# Reading an Antibody Interface on Sulfiredoxin, Swap by Swap

Let us begin with an arginine. It sits on a helix of our target, sulfiredoxin from Schizosaccharomyces pombe, about a turn away from two acidic residues. Around it lie a proline-rich loop, another helix and a short loop containing a glycine. What should an antibody offer such a surface?

The target sequence: MTSIHTGSNNNIVELDMSELIRPIPPVLDMNKVNSMMETMTGKTPPASCGLTSEDLEAGELPPVDVLTFKKSGKPYYFAFGGCHRLRAHDEAGRKKVRCKLVNCSPNTLRLYLGASANKFLDSD

The starting antibody Fv: VH: QVQLVQSGAEVKKPGASVKVSCKASGYTSMVYLMHWVRQAPGQGLEWMGWIQPADGGTNYAQKVQGRVTMTADTSTSTAYMDLRSLRSDDTAVYYCARGSYGYTMGVWGQGTTVTVSS VL: DIVMTQTPLSLSVTPGQPASISCKSSQSVLYSYGNYYLYWYLQKPGQPPQLLIYEYSNRFSGVPDRFSGSGSGTDFTLKISRVEAEDVGIYYCMQRVNGTRTFGQGTKVEIK

Predicted starting complex, target first:
Amino acid sequence: MTSIHTGSNNNIVELDMSELIRPIPPVLDMNKVNSMMETMTGKTPPASCGLTSEDLEAGELPPVDVLTFKKSGKPYYFAFGGCHRLRAHDEAGRKKVRCKLVNCSPNTLRLYLGASANKFLDSD
Amino acid sequence: QVQLVQSGAEVKKPGASVKVSCKASGYTSMVYLMHWVRQAPGQGLEWMGWIQPADGGTNYAQKVQGRVTMTADTSTSTAYMDLRSLRSDDTAVYYCARGSYGYTMGVWGQGTTVTVSS
Amino acid sequence: DIVMTQTPLSLSVTPGQPASISCKSSQSVLYSYGNYYLYWYLQKPGQPPQLLIYEYSNRFSGVPDRFSGSGSGTDFTLKISRVEAEDVGIYYCMQRVNGTRTFGQGTKVEIK
């Protein structure tokens, strides 16, 4: 997969849940996860008000922000947030998740991961 | 509180089919996966697959792929597991189990004994 | 396929003594850094299984604090600090990393 052009503000793709690297330990409120599962299955209308303030279509959750980094022609996908949405997908048995791709540089990856980034940035 | 009540025991001959039901009662939500797990006499637990009742999506264990069909009727809060082309090694107790509050297989049915003998 | 291997397969314990059960997966069951899709169930005689531990180390609601789970990578342990008569049964570990579920073989715990 090639890098997304910088001229696109809404590069939304569907990725397999298995393609996502989740380097941040989740802190989960399972009531939020359950609410998102209800939204994803169409059982509850999308929330129109709430502290999260996200606009949701019926059956739709906001795409997960995903940093993409290409190493030796292979893309890697990092989800630093969206832990409730990702858990809701796992619990609902969904294999794919809508992602908003943002290209990142090695320096950006180090900013988010610190020393843990060396695992991905060091030459093989 | 969610409770899962399964259909009664079945005795079948090799080559037949069996359909086990699992009715959810109490507070129920259609978004949780319903799993089927079986246990042959004196043996361990064997996961057979799950169904997403809200959209009908399924995932089957490879060992039973092609012989099992899982369905759900949301109007009656009932899930079904249909196992075809029965063999004697399908003799087992069949459990339904579902997630609750994000915990996979946190609520279990009482089990349904299926005996396959000639 | 992820294979879950439990040791020992059988354990006989004097009441009040500790017990420890090992579960080893053939592949990582990590789903996010520091957290694992690894679960422990107890099946008491004549009963369906019941959840004890979720996500490798968290006790399910109503589970006594004498039960604890730990581990990392592919190696996990369930500990019972003081085995009681009501703890007899078969203990299973289970994983859910790849959208499937796989149980270990089970560990039978008995009182001697």

All the structures and effects here came from computation, and none from experiment. Antibody residues carry the label HC for heavy chain or LC for light chain, and unlabelled residues belong to the target. Numbering runs sequentially along each chain, without an antibody numbering scheme. Each trial was built on, and compared with, the best design so far, which we will call the current lead.

## 1. LC p.Asn35Phe

Our first swap, LC p.Asn35Phe in CDR-L1, was predicted to be deleterious. The asparagine had only grazed Pro26, whereas the phenylalanine lay against both Pro25 and Pro26. Aromatic rings often suit prolines, but LC Tyr33 lost its contact with Pro25, and HC Val31 its contact with Glu38. Perhaps one ring merely displaced another.

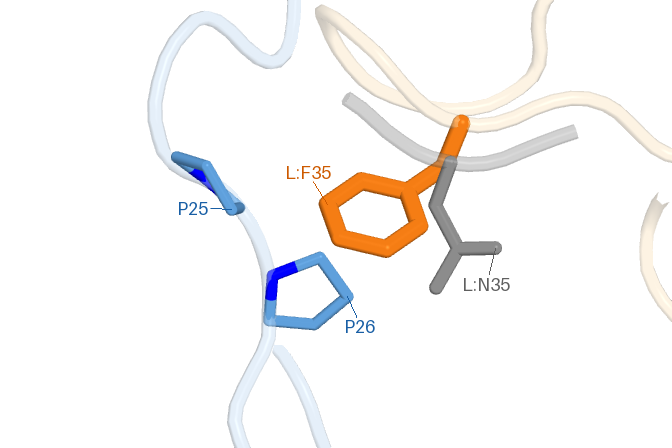
LC p.Asn35Phe is shown with the old side chain in gray, the new one in orange, and target Pro25 and Pro26 in blue. These views use one predicted model apiece and draw its polar contacts as dashes; the discussion ignores those that don't recur across predictions.

## 2. LC p.Glu55Tyr

In CDR-L2, LC p.Glu55Tyr was predicted to impair binding severely. The glutamate had formed a salt bridge with Arg87, our opening arginine. With tyrosine, the antibody could not be placed reliably, so there were no new contacts to trust. The likely lesson was that Arg87 needed its negative partner.

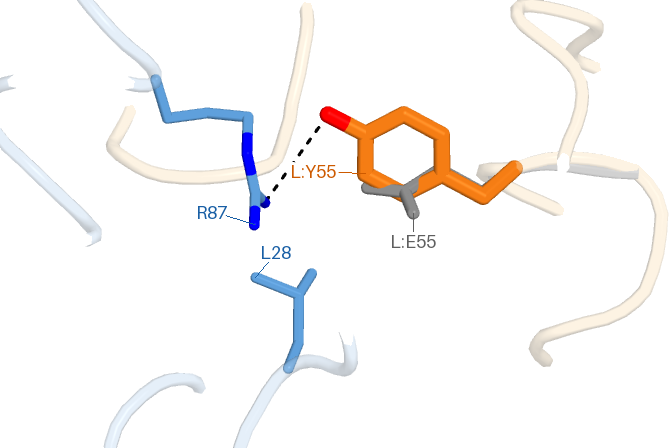
LC p.Glu55Tyr appears with target Leu28 and Arg87, the old binder overlaid on the new pose.

## 3. HC p.Tyr32His

The modelled interface improved slightly with HC p.Tyr32His in CDR-H1, and this variant became the current lead. Tyrosine had hydrogen-bonded to Asn34 and rested against Met37, while the smaller histidine only brushed them. The contacts did not explain the gain.

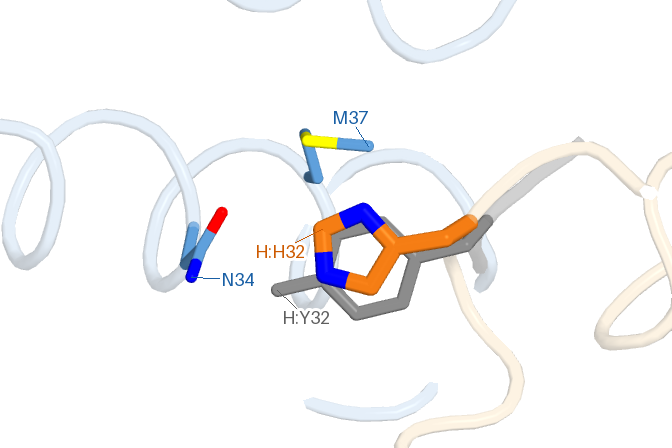
HC p.Tyr32His is drawn beside target Asn34 and Met37.

## 4. LC p.Arg96Lys

LC p.Arg96Lys, in CDR-L3, was predicted to be neutral and was not kept. Lysine preserved the salt bridge with Glu91 and, like arginine, sat near the positive Arg87. It gave up a hydrogen bond to the Asp90 backbone, but new heavy-chain contacts with Thr41, Lys43 and Glu91 may have compensated.

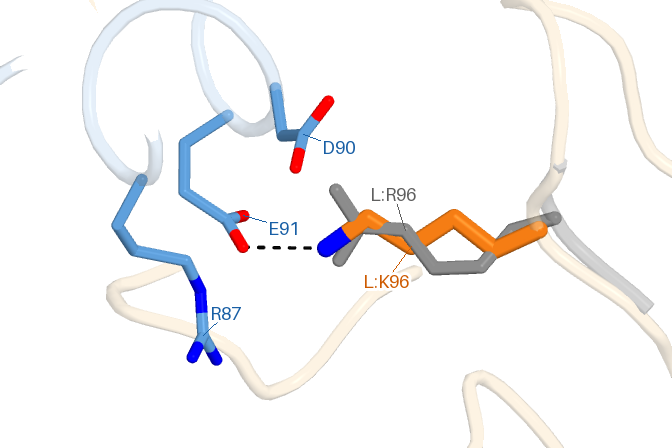
LC p.Arg96Lys is shown with target Arg87, Asp90 and Glu91.

## 5. HC p.Gly102Lys

In CDR-H3, HC p.Gly102Lys was expected to hurt. Lysine, like glycine, made only glancing contact with Met30, Arg87 and Glu91, while HC Tyr101 came away from Asn34 and LC Tyr33 from Pro25. A long, positive side chain near Arg87 plausibly disturbed the fit without earning anything back.

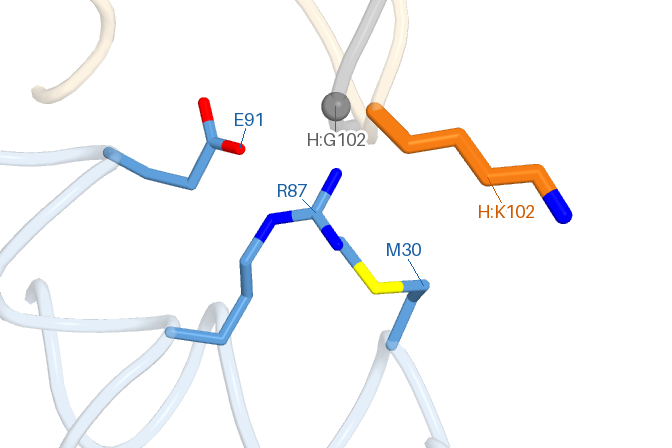
Target Met30, Arg87 and Glu91 accompany HC p.Gly102Lys.

## 6. HC p.Val31Gly

Removing a CDR-H1 side chain with HC p.Val31Gly left predicted binding about the same, so the current lead stood. Valine had leaned on Met37 and Glu38, whereas glycine hardly met the surface. The salt bridge from HC Asp55 to Arg94 also disappeared. However, HC Met30 took over the Glu38 contact, which, with gains at Asn34 and Arg22, may have evened things out.

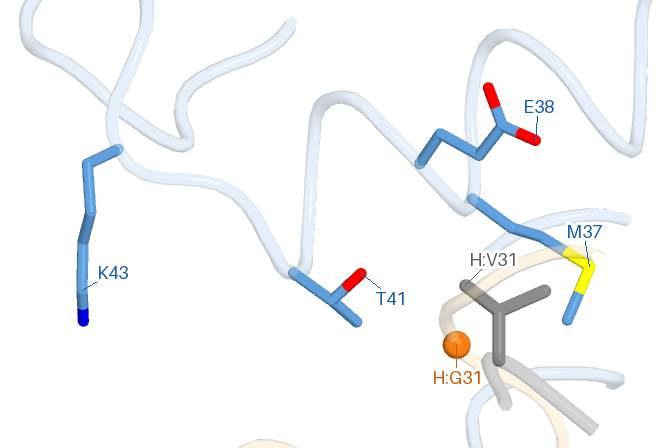
HC p.Val31Gly appears with target Met37, Glu38, Thr41 and Lys43.

## 7. LC p.Tyr31Phe

With LC p.Tyr31Phe in CDR-L1, the modelled interface deteriorated. Why should one hydroxyl matter? The residue's own backbone hydrogen bond to Arg22 survived, but its neighbour, LC Ser32, lost its bonds to the backbone of Arg22 and Ile24. The cost may have come from a small change in how the loop sat.

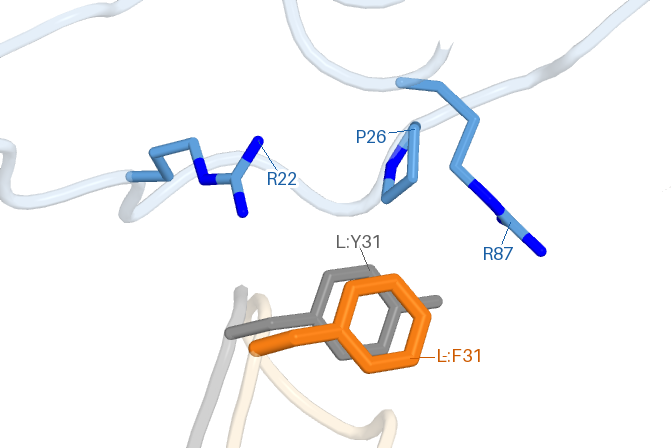
LC p.Tyr31Phe is drawn with target Arg22, Pro26 and Arg87.

## 8. HC p.Gly102Gln

HC p.Gly102Gln was expected neither to help nor to hurt, and glycine stayed. Glutamine settled against Met30, which glycine had only skimmed, but HC Tyr101 lost its packing against Asn34. It looked like an even trade within CDR-H3.

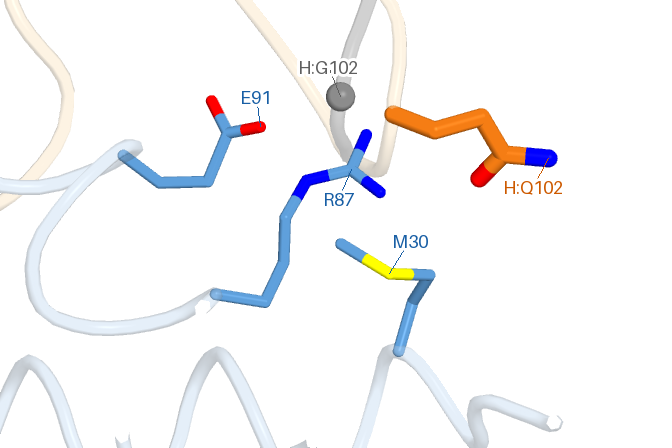
HC p.Gly102Gln is shown near target Met30, Arg87 and Glu91.

## 9. HC p.Tyr101Pro

Next door, HC p.Tyr101Pro was predicted to be beneficial, and it joined HC His32 in the current lead. Proline retained the tyrosine's contacts with Met30 and Asn34 and added Val33, while the HC Gly102 backbone gained a hydrogen bond to Glu91. A compact, nonpolar ring probably suited this helical face, and it may also have steadied the loop.

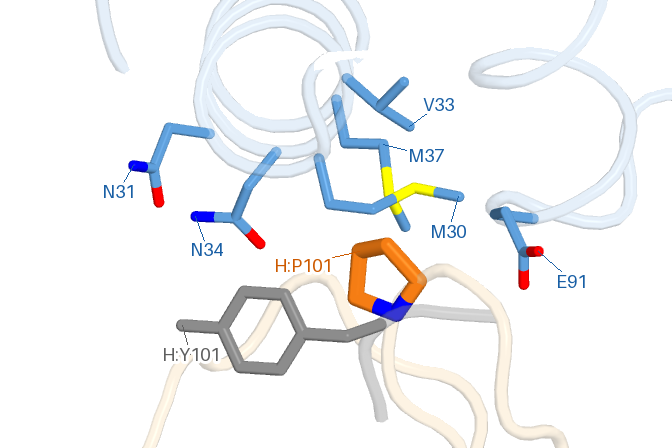
HC p.Tyr101Pro appears with target residues including Met30, Val33, Asn34 and Glu91.

## 10. HC p.Trp50Glu

HC p.Trp50Glu, in CDR-H2, was predicted to be neutral and was set aside. Tryptophan had covered Gly93, which glutamate scarcely reached. Other CDR-H2 residues gained contacts with Ala92, Lys43 and Thr41, while CDR-H1 and CDR-H3 lost some of theirs. The interface apparently redistributed the work.

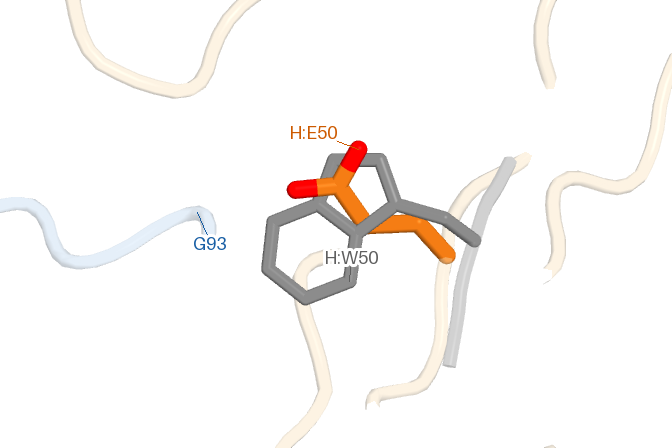
HC p.Trp50Glu is drawn beside target Gly93.

## 11. HC p.Val31Glu

Back in CDR-H1, HC p.Val31Glu was predicted to impair binding. Valine in the current lead sat against Met37, Glu38 and Thr41. Glutamate kept Met37 and Thr41 but brought its negative charge close to Glu38, and HC Pro101 slipped off Met30 and Val33. Both repulsion and extra length could have contributed.

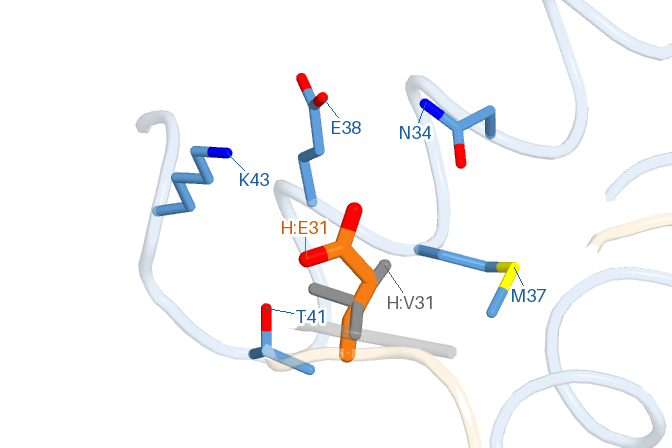
HC p.Val31Glu is shown with target Asn34, Met37, Glu38, Thr41 and Lys43.

## 12. HC p.Pro101Ile

The swap HC p.Pro101Ile was expected to hurt. Isoleucine matched proline's contacts with Met30, Val33 and Asn34, and even reached Met37 and Glu91. Yet HC Val31 lost Thr41, and LC Tyr33 lost Pro25. Wider local contact was not enough, which suggested that proline's shape or backbone restraint mattered more.

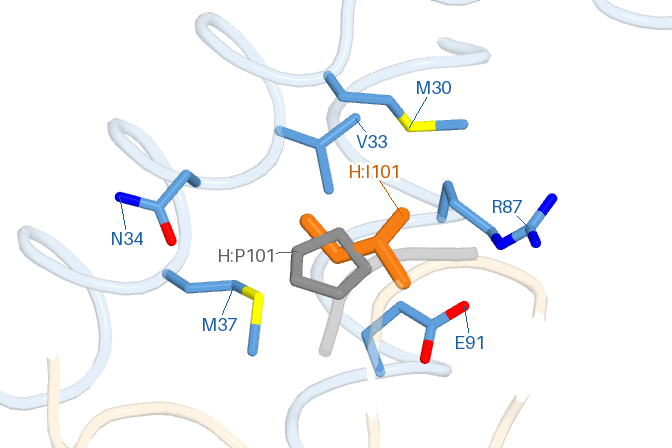
HC p.Pro101Ile appears among target Met30, Val33, Asn34, Met37, Arg87 and Glu91.

## 13. LC p.Tyr31Arg

LC p.Tyr31Arg made little difference to predicted binding and was not carried forward. The tyrosine had by now been hydrogen-bonding to Arg87. Arginine instead formed a salt bridge with Asp90, and LC Tyr37 picked up Arg87. Against that, the new charge sat near Arg22, and LC Ser32 and LC Arg96 lost bonds to the target backbone. Gains and losses seemed to cancel.

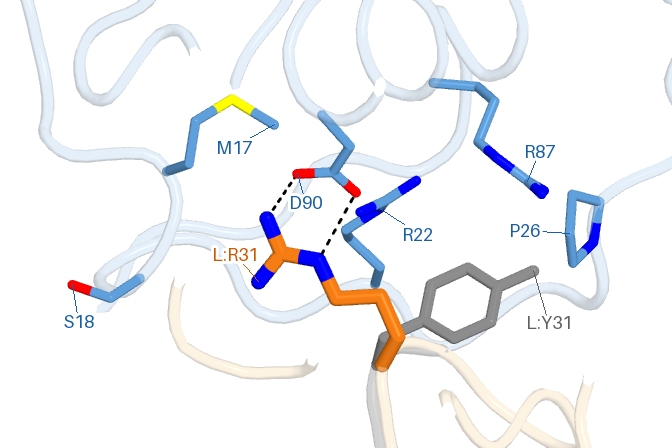
LC p.Tyr31Arg is drawn with target residues including Arg22, Arg87 and Asp90.

## 14. HC p.Val31Leu

The modelled interface deteriorated with HC p.Val31Leu. Leucine held Met37 and Glu38 but lost Thr41, and contacts with Val33, Arg22 and Pro23 fell away elsewhere. Recall that glycine was tolerated here and glutamate was not. Together, these trials pointed to a limit on side-chain length.

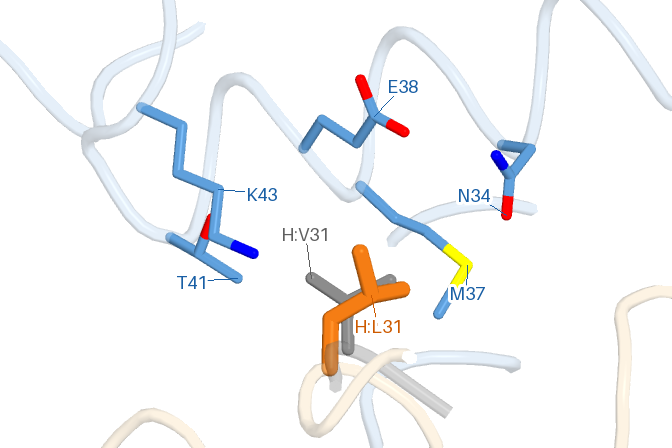
Target Asn34, Met37, Glu38, Thr41 and Lys43 accompany HC p.Val31Leu.

## 15. LC p.Asn35Phe and LC p.Gly99Gln

Together, LC p.Asn35Phe and LC p.Gly99Gln were predicted to improve binding, and both entered the current lead. Phenylalanine again turned a light touch on the prolines into packing against Pro25 and Pro26. In CDR-L3, where glycine had made no lasting contact, glutamine hydrogen-bonded to the backbone of Asp90 and Arg94 and lay along Gly93, Arg94 and Lys95.

An amide is a natural partner for exposed backbone, and the phenylalanine alone had been predicted to hurt the starting design. That made glutamine the more plausible contributor, but it was never tried alone, so the credit stayed with the pair.

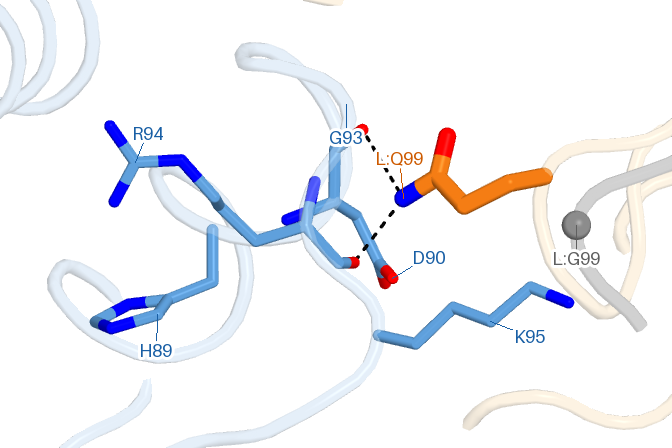
LC p.Gly99Gln is shown with target His89, Asp90, Gly93, Arg94 and Lys95.

## 16. HC p.Gly102Tyr

HC p.Gly102Tyr was predicted to be neutral, leaving the current lead unchanged. Tyrosine exchanged glycine's backbone hydrogen bond to Glu91 for packing against Met30. Among other shifts, LC Phe35 gained Arg22 and lost Pro25. As with glutamine here, reaching Met30 brought no clear advantage.

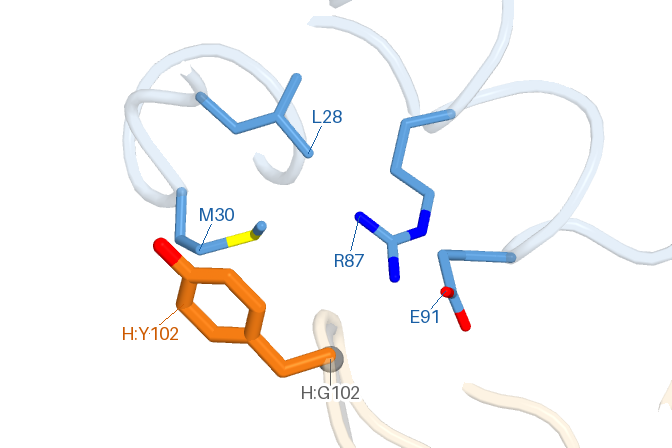
HC p.Gly102Tyr appears with target Leu28, Met30, Arg87 and Glu91.

## 17. HC p.Pro101Gly and LC p.Tyr31Asn

The combination of HC p.Pro101Gly and LC p.Tyr31Asn was expected to change binding little, and neither swap was kept. Proline's packing against Met30, Val33 and Glu91, and tyrosine's against Arg22, gave way to faint contacts. The antibody also shifted, gaining heavy-chain contacts with Met37, Glu91 and Arg87 while losing others, including the Arg94 salt bridge. That repositioning may have compensated, and neither swap could be judged separately.

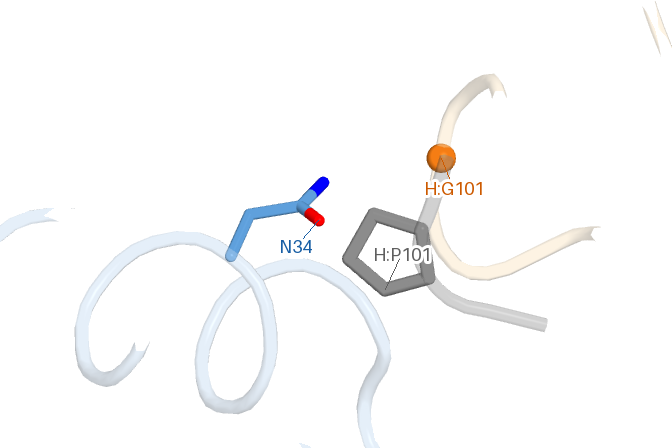
HC p.Pro101Gly is drawn with target Asn34, the old binder superimposed on the new pose.

## 18. HC p.Gly102Pro

HC p.Gly102Pro was predicted to be slightly beneficial and was retained. Proline took over the Met30 contact from HC Pro101, and its backbone hydrogen-bonded to Arg87 where glycine's had bonded to Glu91. Since glutamine and tyrosine had also reached Met30, the small gain may have come from holding the backbone in a useful shape.

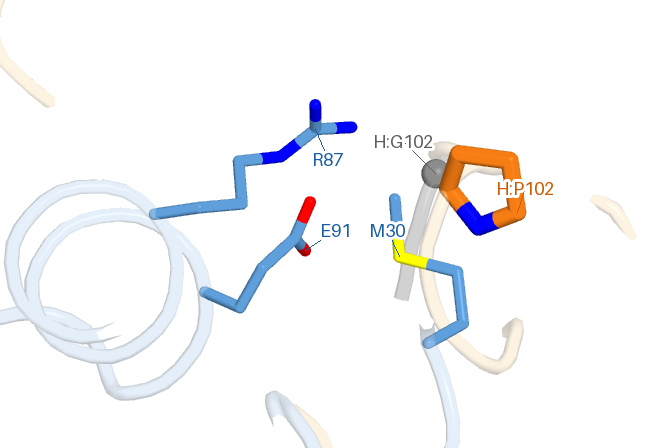
HC p.Gly102Pro is shown beside target Met30, Arg87 and Glu91.

## The resulting design and what the target wants

The best design overall: VH: QVQLVQSGAEVKKPGASVKVSCKASGYTSMVHLMHWVRQAPGQGLEWMGWIQPADGGTNYAQKVQGRVTMTADTSTSTAYMDLRSLRSDDTAVYYCARGSPPYTMGVWGQGTTVTVSS VL: DIVMTQTPLSLSVTPGQPASISCKSSQSVLYSYGFYYLYWYLQKPGQPPQLLIYEYSNRFSGVPDRFSGSGSGTDFTLKISRVEAEDVGIYYCMQRVNQTRTFGQGTKVEIK

It carried HC p.Tyr32His, HC p.Tyr101Pro, HC p.Gly102Pro, LC p.Asn35Phe and LC p.Gly99Gln. Together, these were predicted to improve binding greatly over the start, although confidence in the modelled interface was moderate.

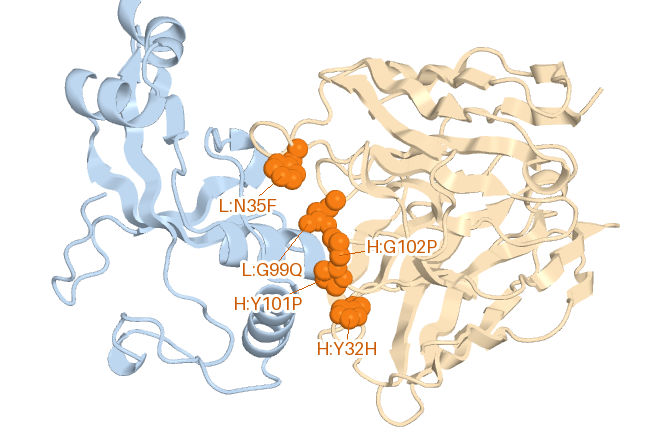
The whole final complex shows the target in pale blue, the binder in pale orange, and the side chains that differ from the start as orange spheres.

So what should we take home? Around Arg87, the predictions favored complementary polar groups: an acid at HC-adjacent LC Glu55, a positive side chain at LC position 96 for Glu91, and the hydrogen bond from LC Tyr37 to Asp90. Against the helix bearing Met30 and Val33, they favored compact, rigid prolines at HC positions 101 and 102, with a short side chain at HC position 31 and, narrowly, histidine at HC position 32.

On the target's loops, the favored design combined backbone hydrogen bonds with close packing. LC Ser32 and LC Tyr33 held the stretch from Arg22 to Pro26, while HC Gln52 and HC Asp55 met Ala92 and Arg94. An aromatic ring at LC position 35 was favored only alongside the glutamine at LC position 99.

The predictions argued against lengthening HC Val31, placing isoleucine at HC position 101 or lysine at HC position 102, and turning LC Tyr31 into phenylalanine. Above all, they favored leaving Arg87 its acidic partner.